Engineer: How does a small helical binder grip a surface that mixes acidic side chains, polar amides and exposed aromatic rings? That is the problem at this site on an SMI1/KNR4 family protein from Bacteroidales.

The target sequence is MLSQKVLDLLKNEPKLLPENQAKYKEILDRNGIKKDSDFYVFMSEYGGDMDGSLGYMINVPEDLSNTDNSVTYSLRQNEGIPDEYISLLDFGYEDYLLYNLVDDSVVFLPDGNIECLNNKTLSKKWDNFNSFLEDFLG

The starting minibinder is PPDFKNLTKEELKAVLRELRKEVDAKAARGETVRLPFEDLRDLRRLAYRFTDKEAIALLRKVRRKR

Predicted structure:
């Protein structure tokens, strides 16, 4: 469940129309995102597409549906990012901001340094998606 | 303004040849090449689409304009 702090930060954000929510749920399901995760709730109901402290968060479901141009699929294919990571930022940013669909964490990798994932040397990590959203949207 | 969204592989290589010269010249002066956000986004997208490892590495040295 999205935290009360996150809900307060989203109070002026309209929810997506029901048909768009249904569309995004299907895309999230196909991409292995857990139906009971706060990430699933947020992306299906709002779709991302928001400014925050680390940049503009993309519409993640739309990115995942566009397999030829997806940031996430491109990073998996070209950078060897493990399949549990979903990108929250577009190619124009030098940094990576990655959601982990297995453990609900978010990591920030300055300058796209993926070696930090392999060596577990992280510049910034949020243990869960709600904690990330509280910082990103606050 | 240049449209990088739909470059062919050959056109991308030509753009990156010129960009590499600028990157090398600025690096010799301790400076960094900066591109508009949209240009950097579009060039990186193409480099990933074409699986061009050298292009990806070059574009990693470029920063976005503030």
């Amino acid at each position: 469940m999205l935290s009360q702090k996150v809900l307060d930060l989203l109070k002026n954000e309209p929810k997506l129309l029901p048909e768009n929510q249904a569309k995004y749920k299907e895309i999230l399901d196909r991409n292995g995102i857990k139906k009971d995760s706060d990430f699933y709730v947020f992306m299906s109901e709002y779709g991302g597409d928001m400014d925050g402290s680390l940049g503009y968060m993309i519409n993640v479901p739309e990115d995942l549906s566009n397999t030829d141009n997806s940031v996430t699929y491109s990073l998996r294919q070209n950078e060897g990012i493990p399949d549990e990571y979903i990108s929250l930022l577009d190619f124009g940013y030098e940094d990576y901001l990655l959601y982990n669909l297995v453990d609900d964490s978010v990591v920030f990798l300055p300058d796209g340094n993926i070696e930090c994932l392999n060596n577990k040397t992280l510049s910034k990590k949020w243990d869960n998606f709600n904690s990330f959203l509280e910082d990103f949207l606050g | 303004p240049p449209d990088f969204k739909n470059l062919t592989k050959e056109e991308l290589k030509a753009v990156l040849r010129e960009l590499r010269k600028e990157v090398d010249a600025k690096a010799a002066r301790g400076e960094t090449v900066r591109l508009p956000f949209e240009d950097l986004r579009d060039l990186r997208r193409l480099a990933y689409r074409f699986t061009d490892k050298e292009a990806i590495a070059l574009l990693r040295k470029v920063r976005r304009k503030r």

Analyst: It has to pair with the polar groups while covering the rings. All structures and binding changes here are computed, with each variant judged by its modelled interface, and none is measured. Each step is compared with the reference, the best design so far.

Engineer: What does R64K do, in the binder's tail loop?

Analyst: Predicted binding is essentially unchanged. Arg64 packs against the target's Tyr93 and Glu94, and holds Glu94 by a salt bridge and a backbone hydrogen bond. Lysine keeps the Tyr93 contact and backbone bond, but the bridge goes, as does the one from binder Arg60 to target Glu79. The starting design remains the reference.

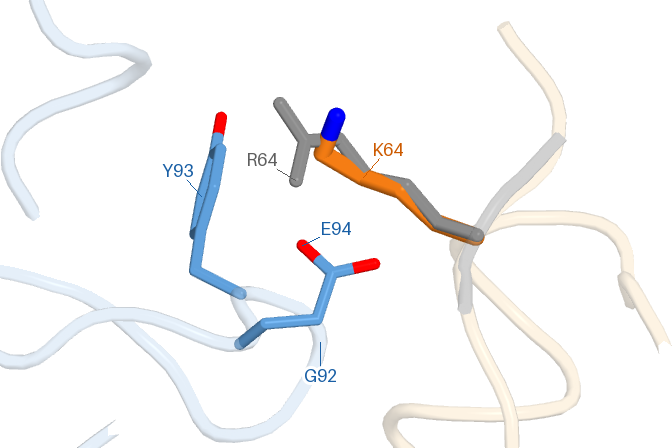
R64K near target Tyr93 and Glu94, with the old side chain gray, the new one orange and target residues blue. Only one of the repeated predictions is pictured each time, with dashes for its possible hydrogen bonds; the text counts only contacts that most of the models share.

Engineer: And reversing the charge, with R64E?

Analyst: That is expected to reduce affinity. Glutamate only grazes the target's Glu94, plausibly because like charges repel. Elsewhere, binder Thr51 gains a hydrogen bond to target Gln77, while binder Arg49 loses its bond to Asn69.

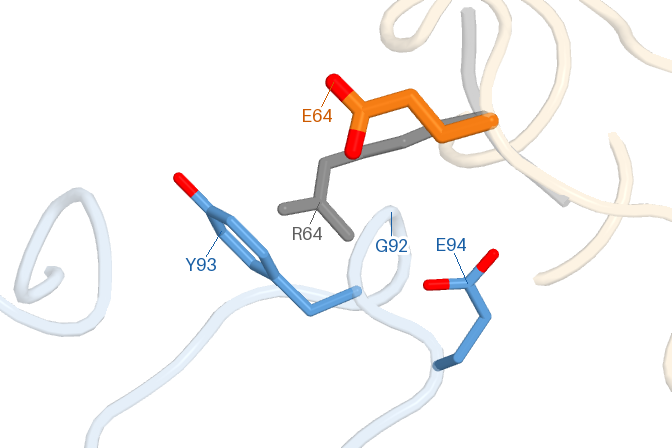
R64E beside target Tyr93 and Glu94.

Engineer: What about R45Y, in the second helix?

Analyst: Predicted binding falls sharply. Arg45 bonds to the backbone of target Asn69, packs against Asn69 and Phe91, and forms a salt bridge with Asp90. Tyrosine may be too bulky for that polar niche, but the variant has no reliable placement to inspect.

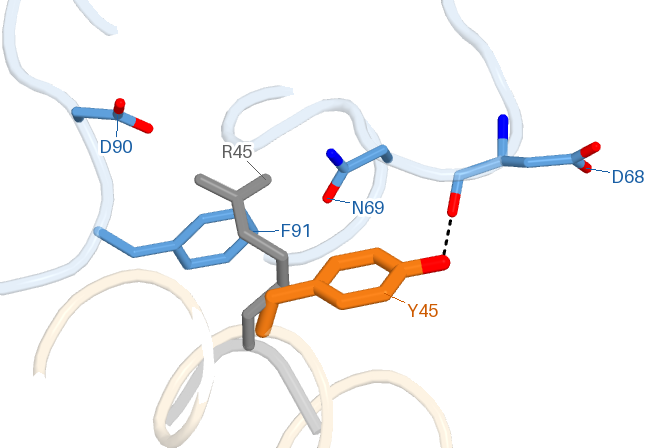
R45Y with target Asn69, Asp90 and Phe91.

Engineer: How does F37N fare, earlier in that helix?

Analyst: It is expected to reduce affinity. Phe37 lies against the target's Gly92 and Tyr93. Asparagine keeps touching Gly92 and bonds to its backbone, but leaves Tyr93, so ring packing seems worth more than the new bond. Binder Arg45 also loses Asp90 and Phe91, and Arg64 its backbone bond to Glu94.

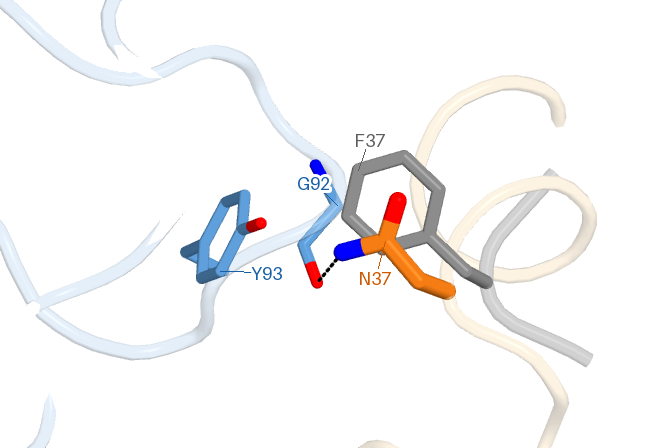
F37N next to target Gly92 and Tyr93.

Engineer: Back in the tail, what does R64L give?

Analyst: Reduced predicted binding. Leucine retains the packing and backbone bond with target Glu94, but loses the salt bridge and Tyr93. Binder Arg45's bridge to Asp90 also goes. Since lysine is tolerated, a long, positive side chain seems to matter more than the bridge itself.

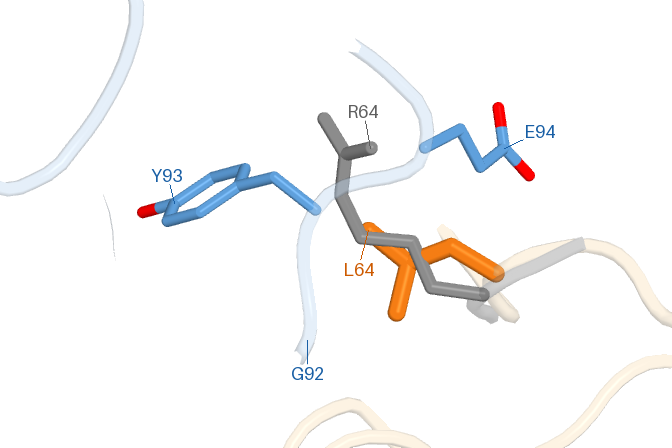
R64L alongside target Tyr93 and Glu94.

Engineer: Suppose the second helix takes R45P.

Analyst: A large loss of affinity is predicted, and the binder's position becomes uncertain. Proline cannot replace arginine's bonds to target Asn69 and Asp90, and it probably distorts the helix.

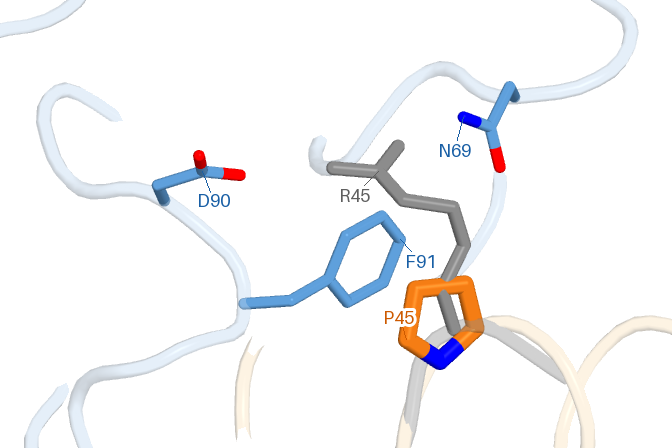
R45P with target Asn69, Asp90 and Phe91.

Engineer: What happens with F37M+L40F+R60T, across the second and third helices?

Analyst: Predicted binding is greatly reduced. The swaps remove Phe37's ring, enlarge Leu40, which hardly reaches target Gly92, and take away Arg60's salt bridge to Glu79 and hydrogen bond to Tyr96. No dependable complex emerges, and the blame cannot be divided.

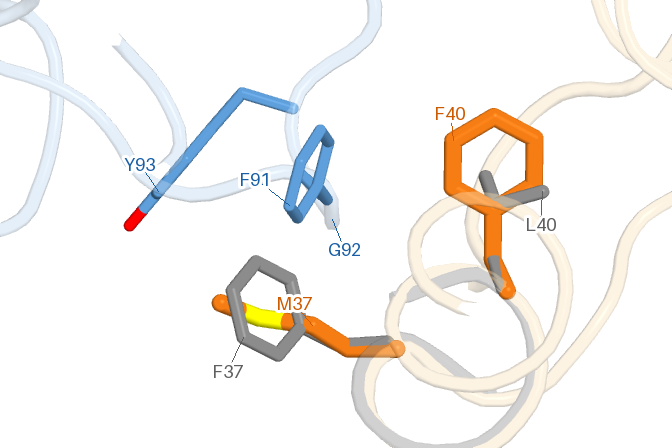
F37M+L40F near target Phe91, Gly92 and Tyr93, with the variant laid onto the earlier design's pose.

Engineer: And Y48K, further along the second helix?

Analyst: It is expected to reduce affinity severely. Tyr48 nestles among the target's Ser74, Leu75, Asn78, Glu79 and Phe91. It hydrogen-bonds to Glu79 and Tyr96, and through its backbone to Asn78. Burying a charge in this partly greasy pocket is probably costly, though the lysine variant cannot be placed with confidence.

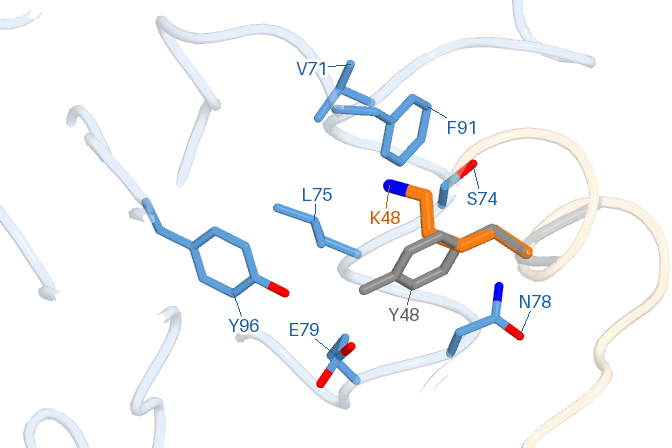
Y48K among target Leu75, Asn78, Glu79 and Phe91, superposed on the earlier pose.

Engineer: Next door, what does R49Y do?

Analyst: Predicted binding drops steeply, leaving no trustworthy arrangement. Arg49 hydrogen-bonds to target Asn69, and that bond alone hardly explains so large a change. Its charge may also matter near the target's Asp68.

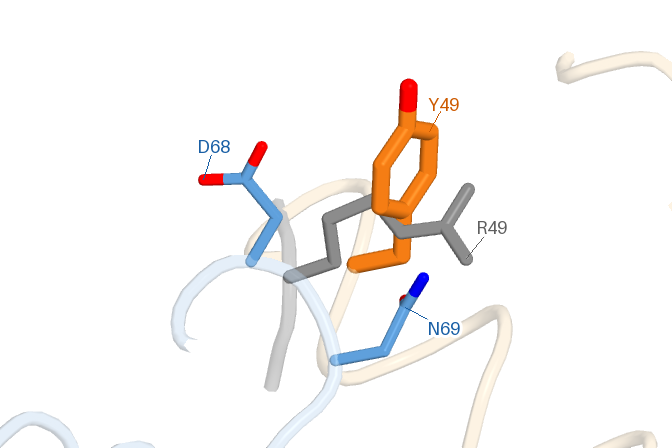
R49Y by target Asp68 and Asn69.

Engineer: How about R41E, in the same helix?

Analyst: Affinity is expected to be far lower. Arg41 rests along the target's Asp90, Phe91 and Gly92. Glutamate would bring a negative charge near Asp90, a plausible reason why no clear binding mode appears.

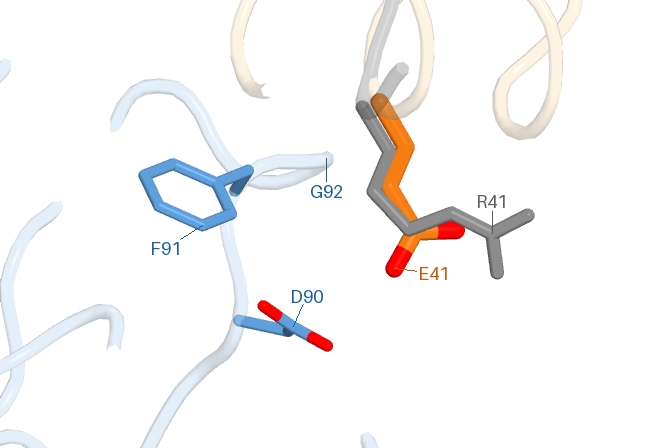
R41E with target Asp90, Phe91 and Gly92.

Engineer: And a neutral side chain there, R41M?

Analyst: Predicted binding is reduced, though less than with glutamate. Methionine touches the same target residues as arginine, so the contacts do not explain it. Attraction to the acidic surface may help even without a salt bridge.

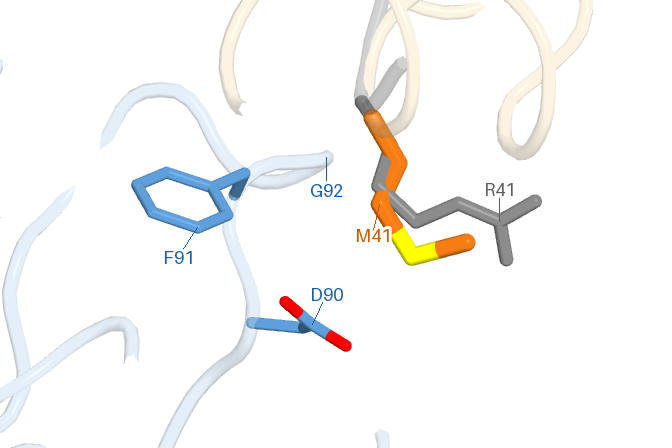
R41M against target Asp90, Phe91 and Gly92.

Engineer: What comes of R60Y, in the third helix?

Analyst: A major reduction in predicted binding, with the docking left unresolved. Arg60 links the target's Glu79 and Tyr96. Tyrosine cannot form the salt bridge, and its rigid ring may fit poorly.

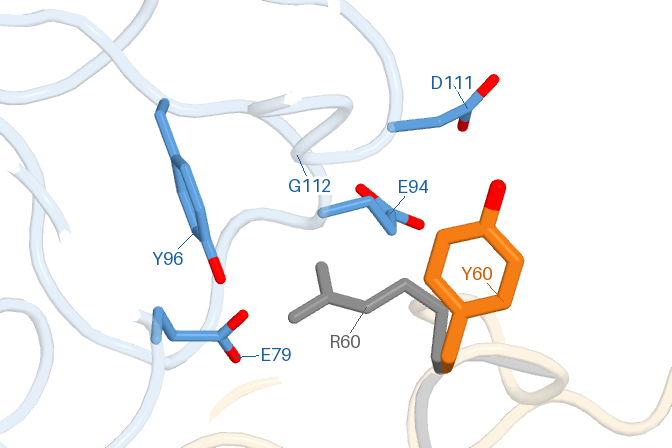
R60Y near target Glu79, Tyr96 and Asp111, overlaid on the earlier pose.

Engineer: What about combining R41I+Y48R+R64Y?

Analyst: That is expected to reduce affinity heavily, and yields no convincing complex. It removes the binder's positive charges near target Asp90 and Glu94, and puts one into Tyr48's pocket. Each could hurt, but none is tested alone.

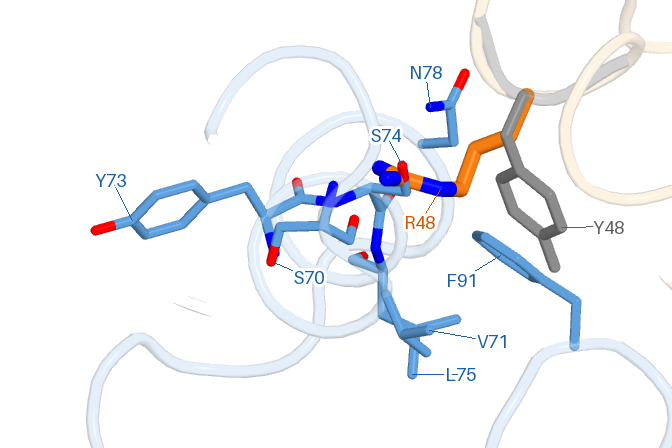
Y48R near target Ser74, Leu75, Asn78 and Phe91, with the variant set on the earlier pose.

Engineer: And T51K, in the loop after the second helix?

Analyst: Predicted binding is improved, making this the new reference. Thr51 just brushes target Asn78, and lysine only skims Gln77 and Asn78. Binder Arg45 gains another hydrogen bond to Asn69 but loses its bridge to Asp90. These contacts give no clear explanation, though added positive charge may suit the acidic site.

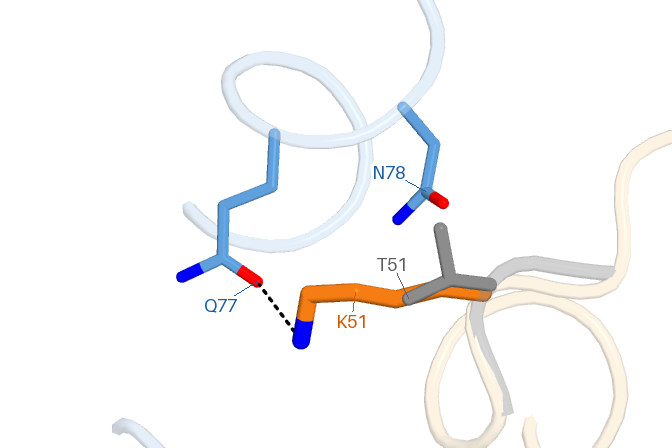
T51K beside target Gln77 and Asn78.

Engineer: With Lys51 carried forward, what does R45K do?

Analyst: It is expected to reduce affinity. Lysine packs against target Asn69 and Phe91 as arginine does, but drops the hydrogen bond to Asn69. Charge alone appears insufficient here.

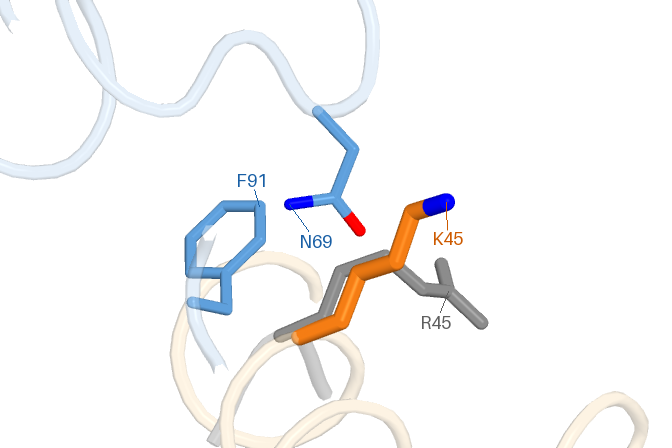
R45K against target Asn69 and Phe91.

Engineer: And R45H?

Analyst: This swap is expected to enhance affinity, and it joins Lys51 in the reference. Histidine keeps the packing and hydrogen-bonds to the target's Asp90 and to both the side chain and backbone of Asn69. Binder Arg44 gains a bond to Tyr96 too. A compact ring with well-placed nitrogens seems to fit where tyrosine, proline and lysine do not.

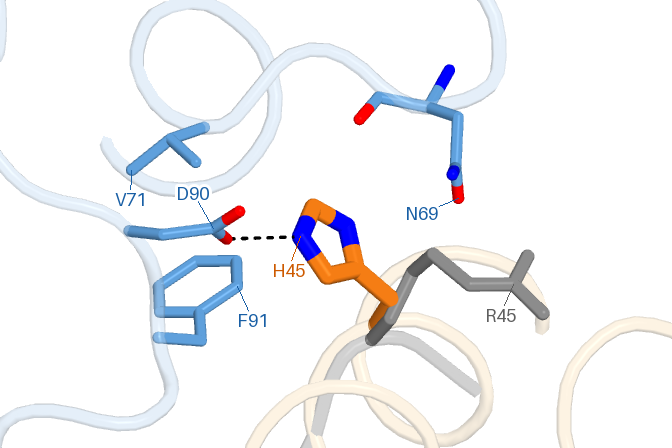
R45H among target Asn69, Asp90 and Phe91.

Engineer: What does K9P do in the first helix?

Analyst: Predicted binding stays about level, so the reference stands. Neither residue makes lasting contact with the target, and proline is often tolerated at a helix's start.

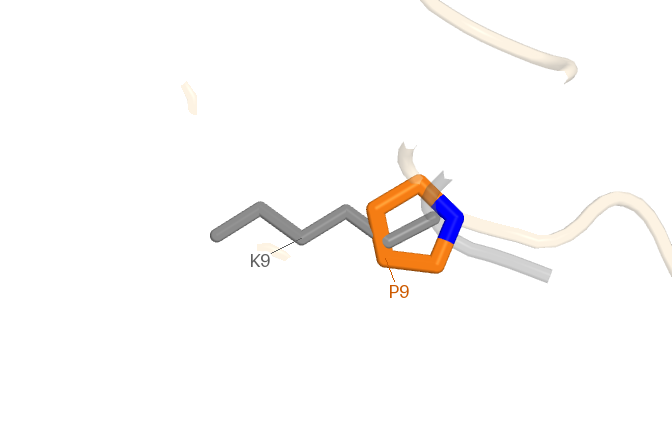
K9P, with no target residue close enough to be drawn.

Engineer: Returning to the second helix, how does R41V fare?

Analyst: Predicted binding is reduced. In this reference Arg41 packs against target Asp90, and valine does too, but binder Arg64 loses its packing and backbone bond with Glu94. As with methionine, the missing charge may be responsible.

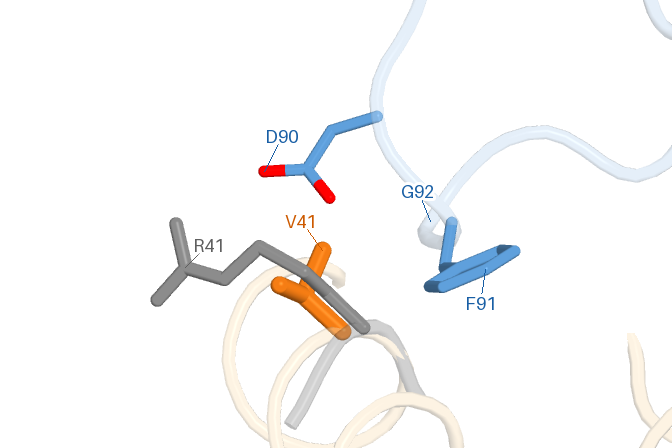
R41V near target Asp90, Phe91 and Gly92.

Engineer: What about K9P+L46A+Y48M?

Analyst: Together they are expected to enhance affinity, and they become the reference. Positions 9 and 46 make no steady target contact before or after. Met48 keeps most of tyrosine's packing and the backbone bond to target Asn78, but gives up Leu75 and the bonds to Glu79 and Tyr96. Binder Arg63 gains a salt bridge to Glu94, while Lys51 loses a bond it makes to Gln77 in the previous reference. K9P alone changes little, and the other swaps are never separated, so neither gets the credit.

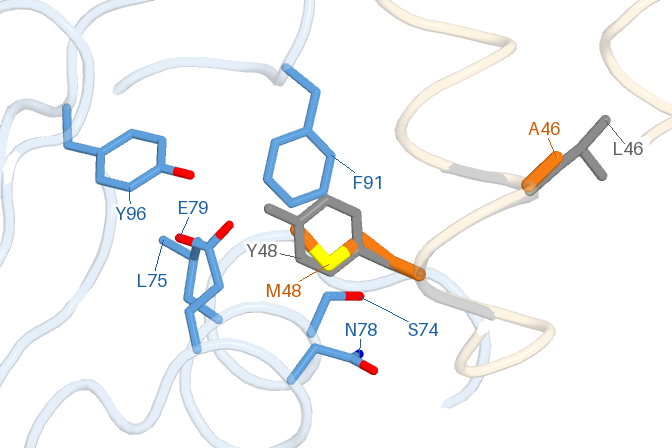
Y48M+L46A, with target Ser74, Asn78, Glu79 and Phe91.

Engineer: Which design is best overall?

Analyst: That last one, carrying K9P+R45H+L46A+Y48M+T51K. Its modelled interface is confident, and its predicted binding is greatly improved over the start.

Its sequence is PPDFKNLTPEELKAVLRELRKEVDAKAARGETVRLPFEDLRDLRHAAMRFKDKEAIALLRKVRRKR

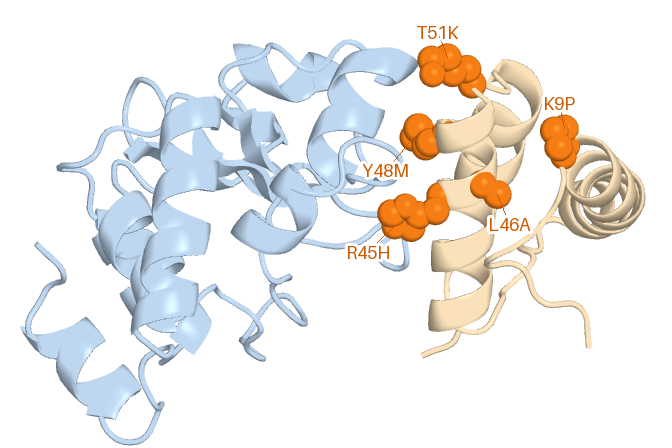
The final complex, with the target pale blue, the binder pale orange and side chains that differ from the start as orange spheres.

Engineer: So what does this target want from a binder?

Analyst: The predictions favor a second helix that covers the target's loop from Asp90 to Tyr93. That means an aromatic ring at binder position 37, arginine at 41, and histidine at 45 bonding to Asn69 and Asp90. Arg44 bonds to that loop's backbone, though it is never varied. Position 48 suits a sizeable, uncharged side chain, either tyrosine or, alongside the accompanying swaps, methionine.

Around that core, they favor Arg49 toward target Asn69, lysine at 51, Arg60 toward Glu79 and Tyr96, and arginine or lysine at 64 by Glu94, which the untested Arg63 also reaches. They disfavor acidic or aliphatic replacements at 41 and 64, asparagine at 37, lysine at 45 or 48, proline at 45, and tyrosine at 45, 49 or 60.